A helical minibinder against an actinomycete DUF2188 protein

This site asks a binder to cover aromatic and aliphatic surface that sits among charged side chains. Excluding water from the nonpolar groups is favorable, but any charge buried along with them needs a partner. The target is a DUF2188 domain-containing protein from Actinomycetes, possibly one domain of the full protein, and the site spans a helix, neighboring strands and a highly charged C-terminal tail.

The target sequence is: MSANHFQILANSEAWVVTLSGKHLATCRSRAEAYDIACKKAEELGSGEIFVHDATGELEFRENIHTPRREDR

The starting binder, 82 residues long, is: SRILREAQETAGRILRELLARPFDADDVVLAYNRIAHAINYGLPETSSEETKRSLRELLSGAERIKAELMRLLEEAERAARQ

The predicted pose of the binder on its target:
């Protein structure tokens, strides 16, 4: 399956969430955008979230995976 | 436990990054949400009750830090308006 890549980008005075290039949401804060991306990644079983700052530069990225047992 | 160490290291890094520069309420909430997600979903599950308890305590500690930072930001905002 293709990787689920979420982008969180500044746009005007808002934050846009996309999944593999498709618009998912427009939010007033990065915290809200991050939660939306996380929830969607969990629903899909995995994802990678790329979070940018207000200037458009990547600030951090994070992998979202279904939890696994420690001893597996 | 390696799971607990990874969680502690992640939480610490996120908090240090937050505190290293000027931040607003949205930055505090984002930092907390990242920590909570790392603890709740970003680590392998464990059968160790000791490790589970320690992870819950770490998350509770992060919640307390978030609350204190939010209060300080609110106080700073009020002071700036006077």

All structures and binding effects here are computed, and none has been measured at the bench.

The binder meets the target mainly through its second helix, where Leu30, Arg34 and His37 face a patch formed by target Tyr34, Cys38, Phe60 and Ile64. Each variant is compared with the parent sequence, meaning the best design up to that point.

The edit p.Arg34Leu is predicted to weaken binding greatly. In the parent sequence, binder Arg34 lies against target Tyr34 and Phe60, whereas the leucine variant has no reliable placement. Arginine can lay a long chain and a flat, charged tip against aromatic rings, and leucine's hydrophobicity apparently does not substitute for that.

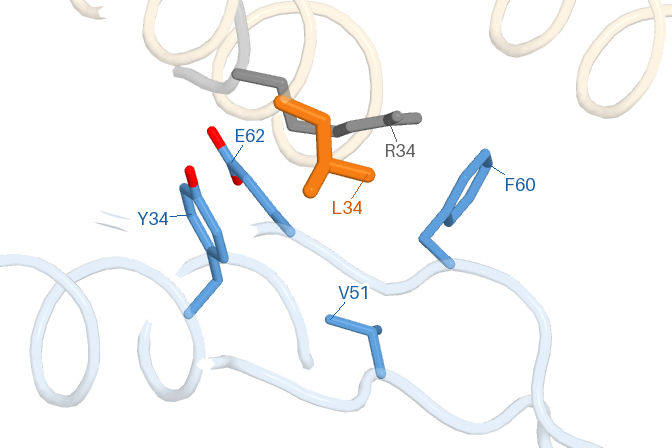
The p.Arg34Leu edit, with the old side chain in gray, the new one in orange and target Tyr34, Val51, Phe60 and Glu62 in blue. Throughout, dashed lines are the polar contacts of just the one model drawn; only those that persist from model to model count as bonds in the text.

With p.Arg34Trp, predicted binding is much weaker. A tryptophan might in principle take over arginine's contacts with the two target rings, but no convincing complex forms. The rigid, neutral indole probably lacks the right shape, charge or both.

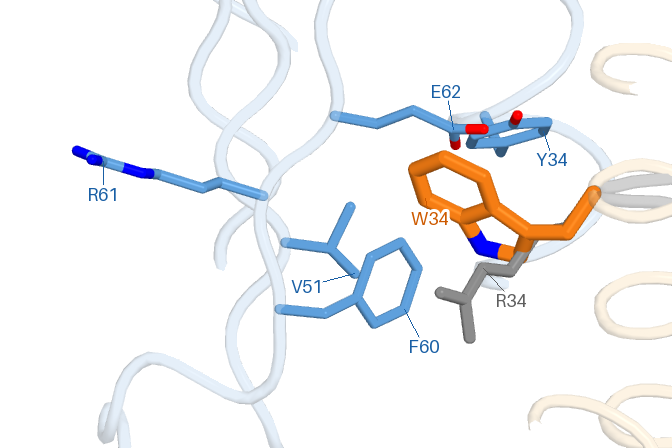
The p.Arg34Trp variant laid onto the parent pose, near target Tyr34, Phe60 and Glu62.

The edit p.Asp26Glu leaves predicted binding essentially unchanged. This residue, near the start of the second helix, still rests on target Ser29 and adds a hydrogen bond to the backbone of target Arg30, while binder Glu45 loses touch with target Arg68. There seems to be room for a longer acid, but the parent sequence keeps aspartate.

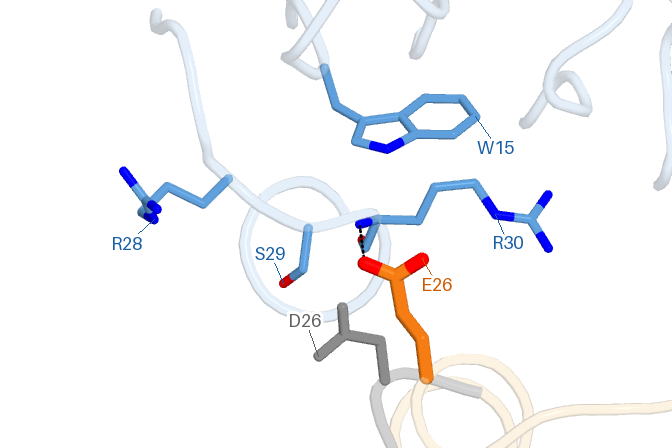
The p.Asp26Glu edit beside target Trp15, Arg28, Ser29 and Arg30.

A large predicted weakening follows p.Leu30Trp. Binder Leu30 nestles among target Arg30, Ala31, Tyr34 and Phe60, where helix meets strand. With tryptophan the binder cannot be docked with confidence, plausibly because the double ring is too bulky for that space.

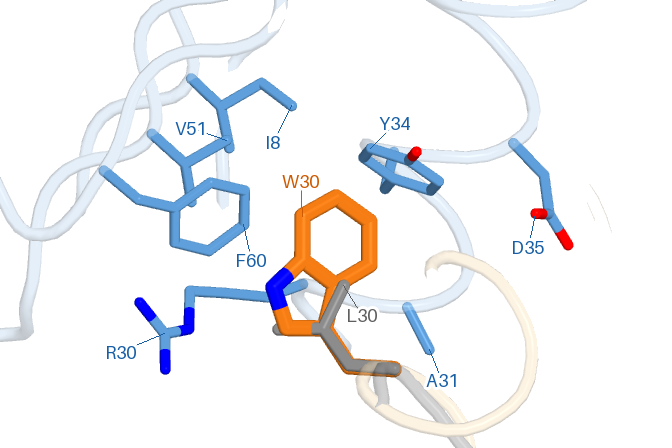
The p.Leu30Trp variant laid onto the parent pose, among target Arg30, Ala31, Tyr34 and Phe60.

At the same position, p.Leu30Asp is predicted to weaken binding severely. Leucine's packing gives way to an uncertain pose. Aspartate would fill less of the space and bring a carboxylate against nonpolar surface, where losing its water is likely to be costly.

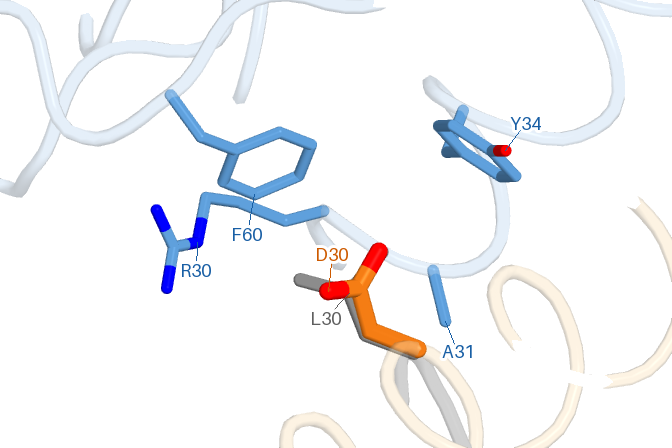
The p.Leu30Asp variant superimposed on the parent pose, with target Arg30, Ala31, Tyr34 and Phe60.

Further along the helix, p.His37Val sharply weakens predicted binding. Binder His37 sits against target Cys38 and Ile64, and the valine variant finds no dependable pose. A short, branched side chain may be unable to reproduce the fit of the imidazole ring.

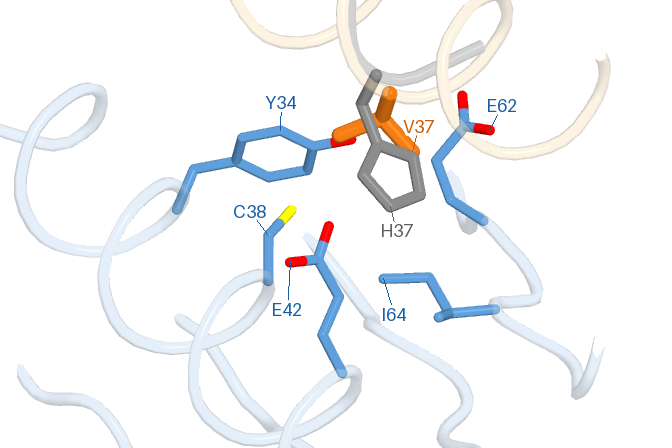
The p.His37Val edit facing target Cys38, Glu42 and Ile64.

The variant p.Leu30Ile is predicted to bind far more weakly. Isoleucine touches the same target residues as leucine, but the binder shifts, its Asn33 loses a hydrogen bond to target Asp35, and its Glu45 leaves target Arg68. Since the two side chains are isomers, the likely cause is shape: moving the branch next to the backbone seems enough to reseat the helix.

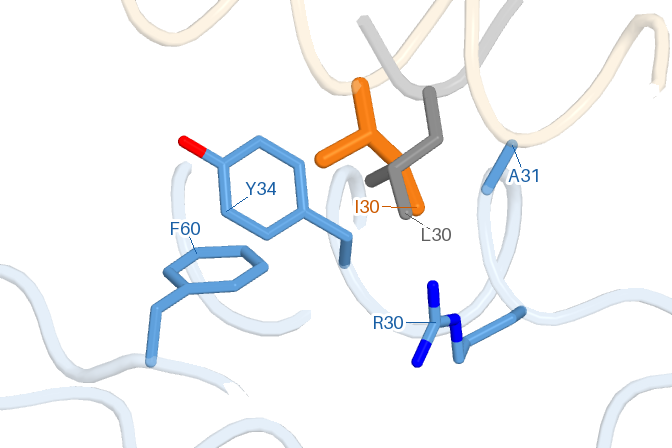
The p.Leu30Ile edit among target Arg30, Ala31, Tyr34 and Phe60.

For p.Leu30Glu, the prediction is a large weakening of binding. No trustworthy pose replaces the leucine contacts. Glutamate reaches further than aspartate, but presumably still puts a charge where a close nonpolar fit is needed, even with target Arg30 nearby.

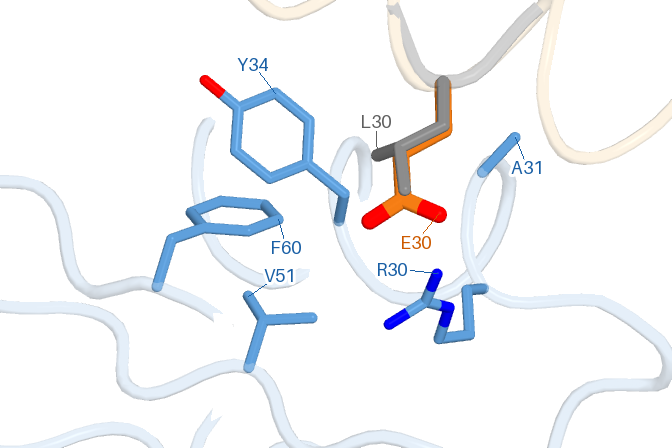
The p.Leu30Glu variant laid onto the parent pose, near target Arg30, Tyr34, Val51 and Phe60.

The edit p.Asp26Asn is predicted to weaken binding. Where aspartate rests on target Ser29, asparagine only grazes that residue and target Ala31. The contact between binder Glu45 and target Arg68 also goes, but it went harmlessly with p.Asp26Glu. The comparison suggests that the negative charge is what counts, perhaps because target Arg30 is close.

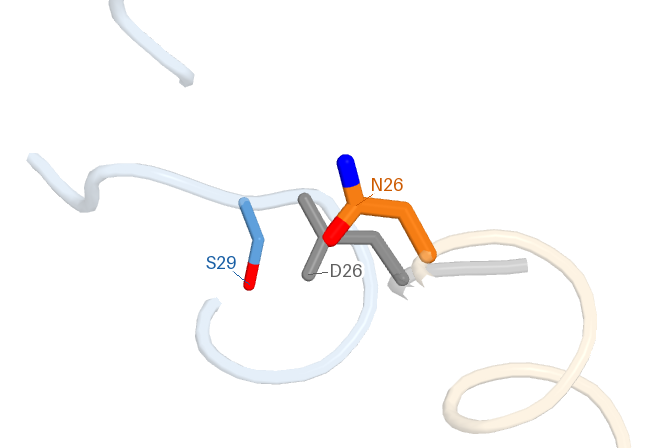
The p.Asp26Asn edit next to target Ser29.

Binding is predicted to weaken greatly with p.Leu30Val, and the binder's position becomes uncertain. Valine branches as isoleucine does and is a carbon smaller, so it probably cannot reach target Tyr34 and Phe60 the way leucine can.

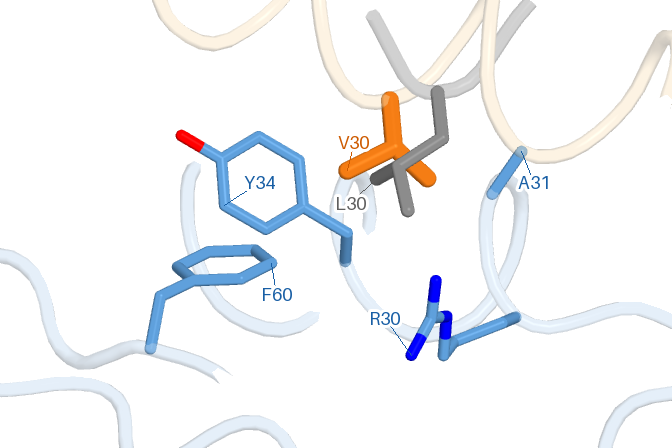
The p.Leu30Val edit with target Arg30, Ala31, Tyr34 and Phe60.

Introducing p.Leu30Asn makes predicted binding much weaker, with no well-defined complex. Asparagine has roughly leucine's outline, but its amide needs hydrogen bonds that the target's aromatic faces are unlikely to supply. A similar shape appears insufficient without the nonpolar chemistry.

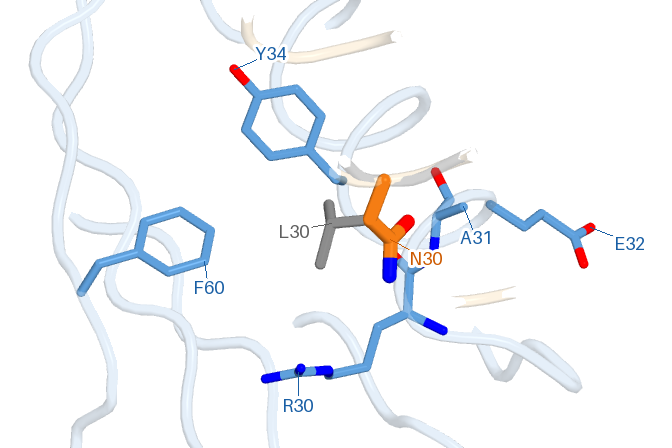
The p.Leu30Asn variant superimposed on the parent pose, near target Arg30, Ala31, Tyr34 and Phe60.

The edit p.Glu45Lys is predicted to strengthen binding. At the far end of the second helix, glutamate lies against target Arg68, whereas lysine lies against target Glu70, and binder Pro44 gains a contact with target Pro67. Either charge has an oppositely charged neighbor, so the gain may come from a better seating of the target's tail. This variant becomes the parent sequence.

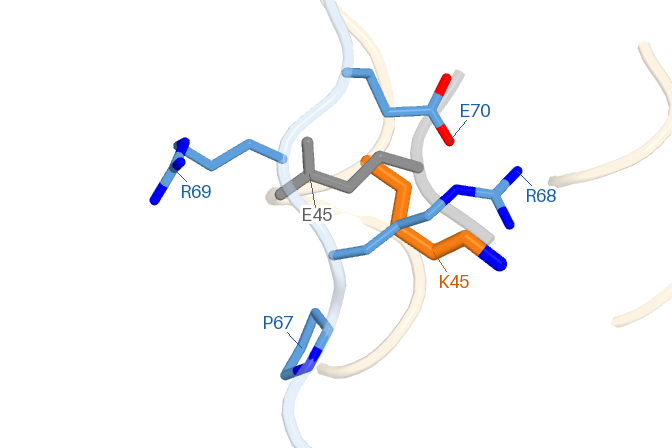
The p.Glu45Lys edit alongside target Pro67, Arg68, Arg69 and Glu70.

On that background, p.His37Ser is predicted to weaken binding drastically. Binder His37 now makes a hydrogen bond to target Glu42 as well as touching target Cys38 and Ile64. Serine yields no reliable pose, and although it can form hydrogen bonds, it is probably too short for either role.

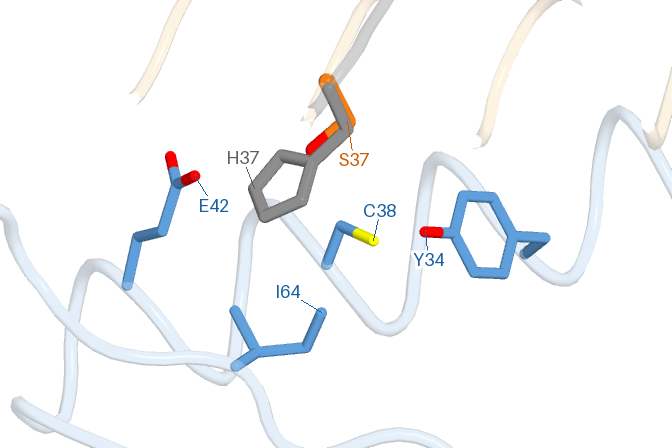
The p.His37Ser variant laid onto the parent pose, with target Tyr34, Cys38, Glu42 and Ile64.

The variant p.Arg34Asn shows far weaker predicted binding. In the current parent sequence, binder Arg34 both covers target Tyr34 and Phe60 and forms a salt bridge with target Glu62. A short, neutral amide is unlikely to manage either, and the variant cannot be placed with confidence.

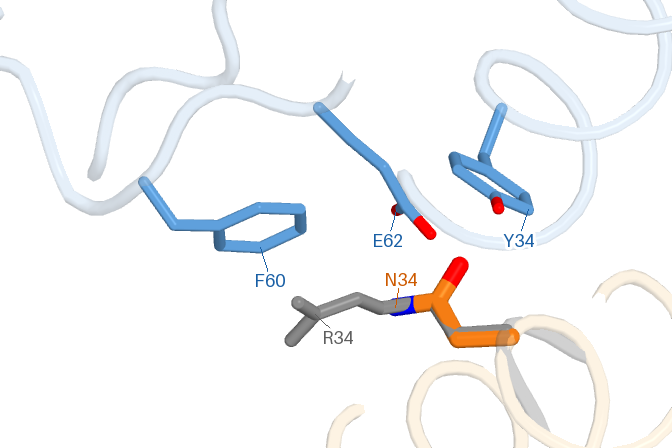
The p.Arg34Asn variant laid onto the parent pose, near target Tyr34, Phe60 and Glu62.

Near the start of the helix, p.Asp27Asn is predicted to weaken binding. A salt bridge to target Arg30 becomes a hydrogen bond, which points to the lost charge as the cause. Binder Lys45 picks up contacts with target Pro67 and Arg68, but these evidently do not compensate.

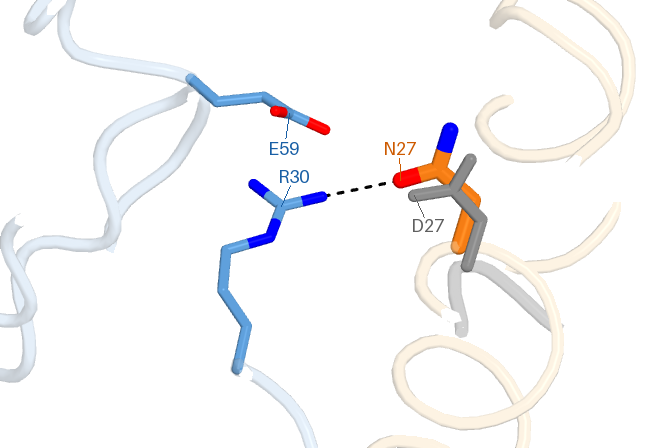
The p.Asp27Asn edit with target Arg30 and Glu59.

With p.Leu30Phe, binding is expected to weaken greatly. A ring might seem a natural partner for target Tyr34 and Phe60, yet leucine's contacts give way to an ill-defined complex. Together with the other edits here, this suggests a pocket with little tolerance in size, branching or polarity.

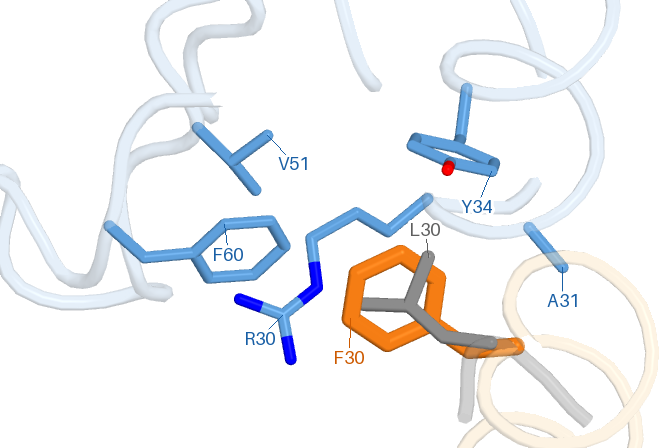
The p.Leu30Phe edit among target Arg30, Ala31, Tyr34, Val51 and Phe60.

The edit p.His37Phe brings a large predicted weakening. Phenylalanine leaves histidine's partners, target Cys38, Glu42 and Ile64, and lies instead on target Arg61 and Glu62, while binder Pro44 loses target Pro67. The position seems to need a compact ring that can also donate a hydrogen bond, a combination that valine, serine and phenylalanine all lack.

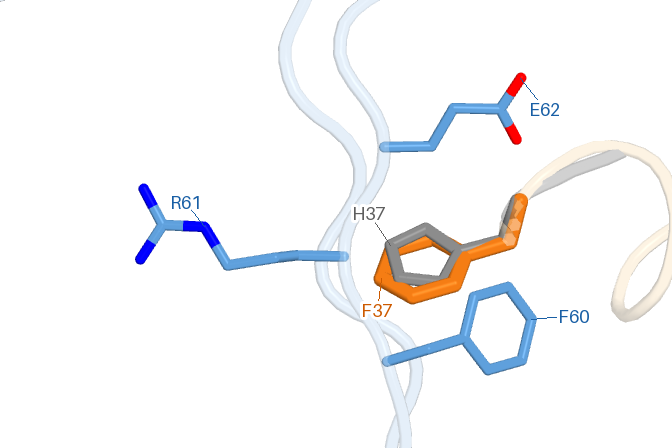
The p.His37Phe edit, with the parent binder laid onto the new pose, near target Phe60, Arg61 and Glu62.

Predicted binding strengthens with p.Val29Ala. Valine, early in the second helix, presses on target Ala31, which alanine only brushes. Binder Asp26 gains a salt bridge to target Arg30, and binder Asn33 meets target Ala31 as binder Leu30 loses it. The smaller side chain may let the helix settle more favorably, even though binder Asp27 comes close to the like charge of target Glu59. The edit joins Lys45 in the parent sequence.

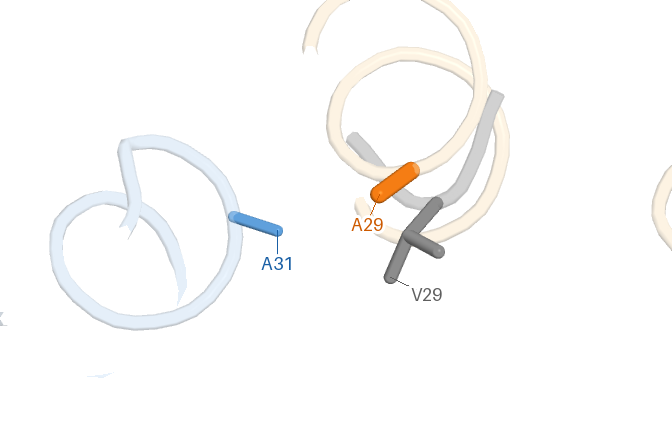
The p.Val29Ala edit opposite target Ala31.

The edit p.Pro44Ala is predicted to strengthen binding, and is carried forward. Alanine keeps proline's contact with target Pro67, but a backbone hydrogen bond to target Arg69 disappears, as does the contact of binder Tyr41 with target Thr66. These changes do not explain the gain. Removing proline may simply ease the end of the binder's helix.

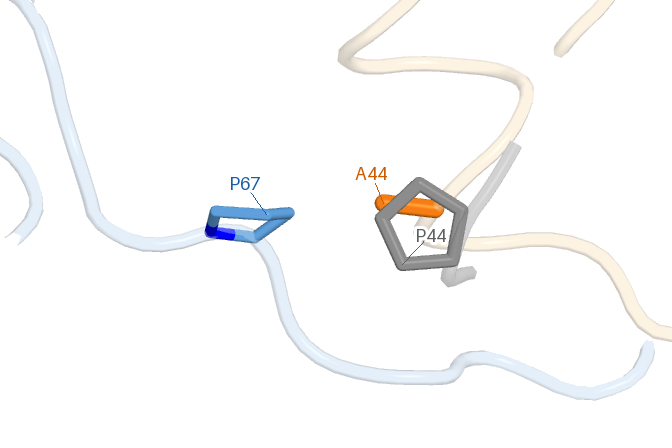
The p.Pro44Ala edit beside target Pro67.

The best design overall is p.Val29Ala + p.Pro44Ala + p.Glu45Lys, which has a confidently modelled interface and is predicted to bind far more strongly than the start.

Its sequence is: SRILREAQETAGRILRELLARPFDADDVALAYNRIAHAINYGLAKTSSEETKRSLRELLSGAERIKAELMRLLEEAERAARQ

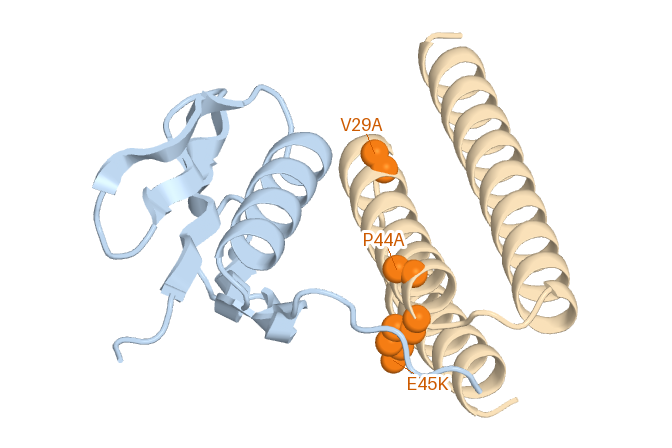
The whole final complex, with the target in pale blue, the binder in pale orange and the side chains that differ from the start as orange spheres.

The predictions favor a helix anchored by binder Leu30, Arg34 and His37. Leucine fits against target Arg30, Tyr34 and Phe60. Arginine covers the same two rings while pairing with target Glu62, and histidine combines packing on target Cys38 and Ile64 with a hydrogen bond to target Glu42. Every replacement tried at these positions greatly weakens predicted binding, so larger aromatics, beta-branched residues and short polar side chains are best avoided, as are acids at binder position 30.

Around that core, the predictions favor acids at binder positions 26 and 27, facing target Arg30, over the corresponding amides. They prefer alanine to valine at binder position 29 and to proline at position 44. At binder position 45 they favor lysine over glutamate, and in the final model it lies along target Pro67 and holds target Glu70 through both a salt bridge and a backbone hydrogen bond.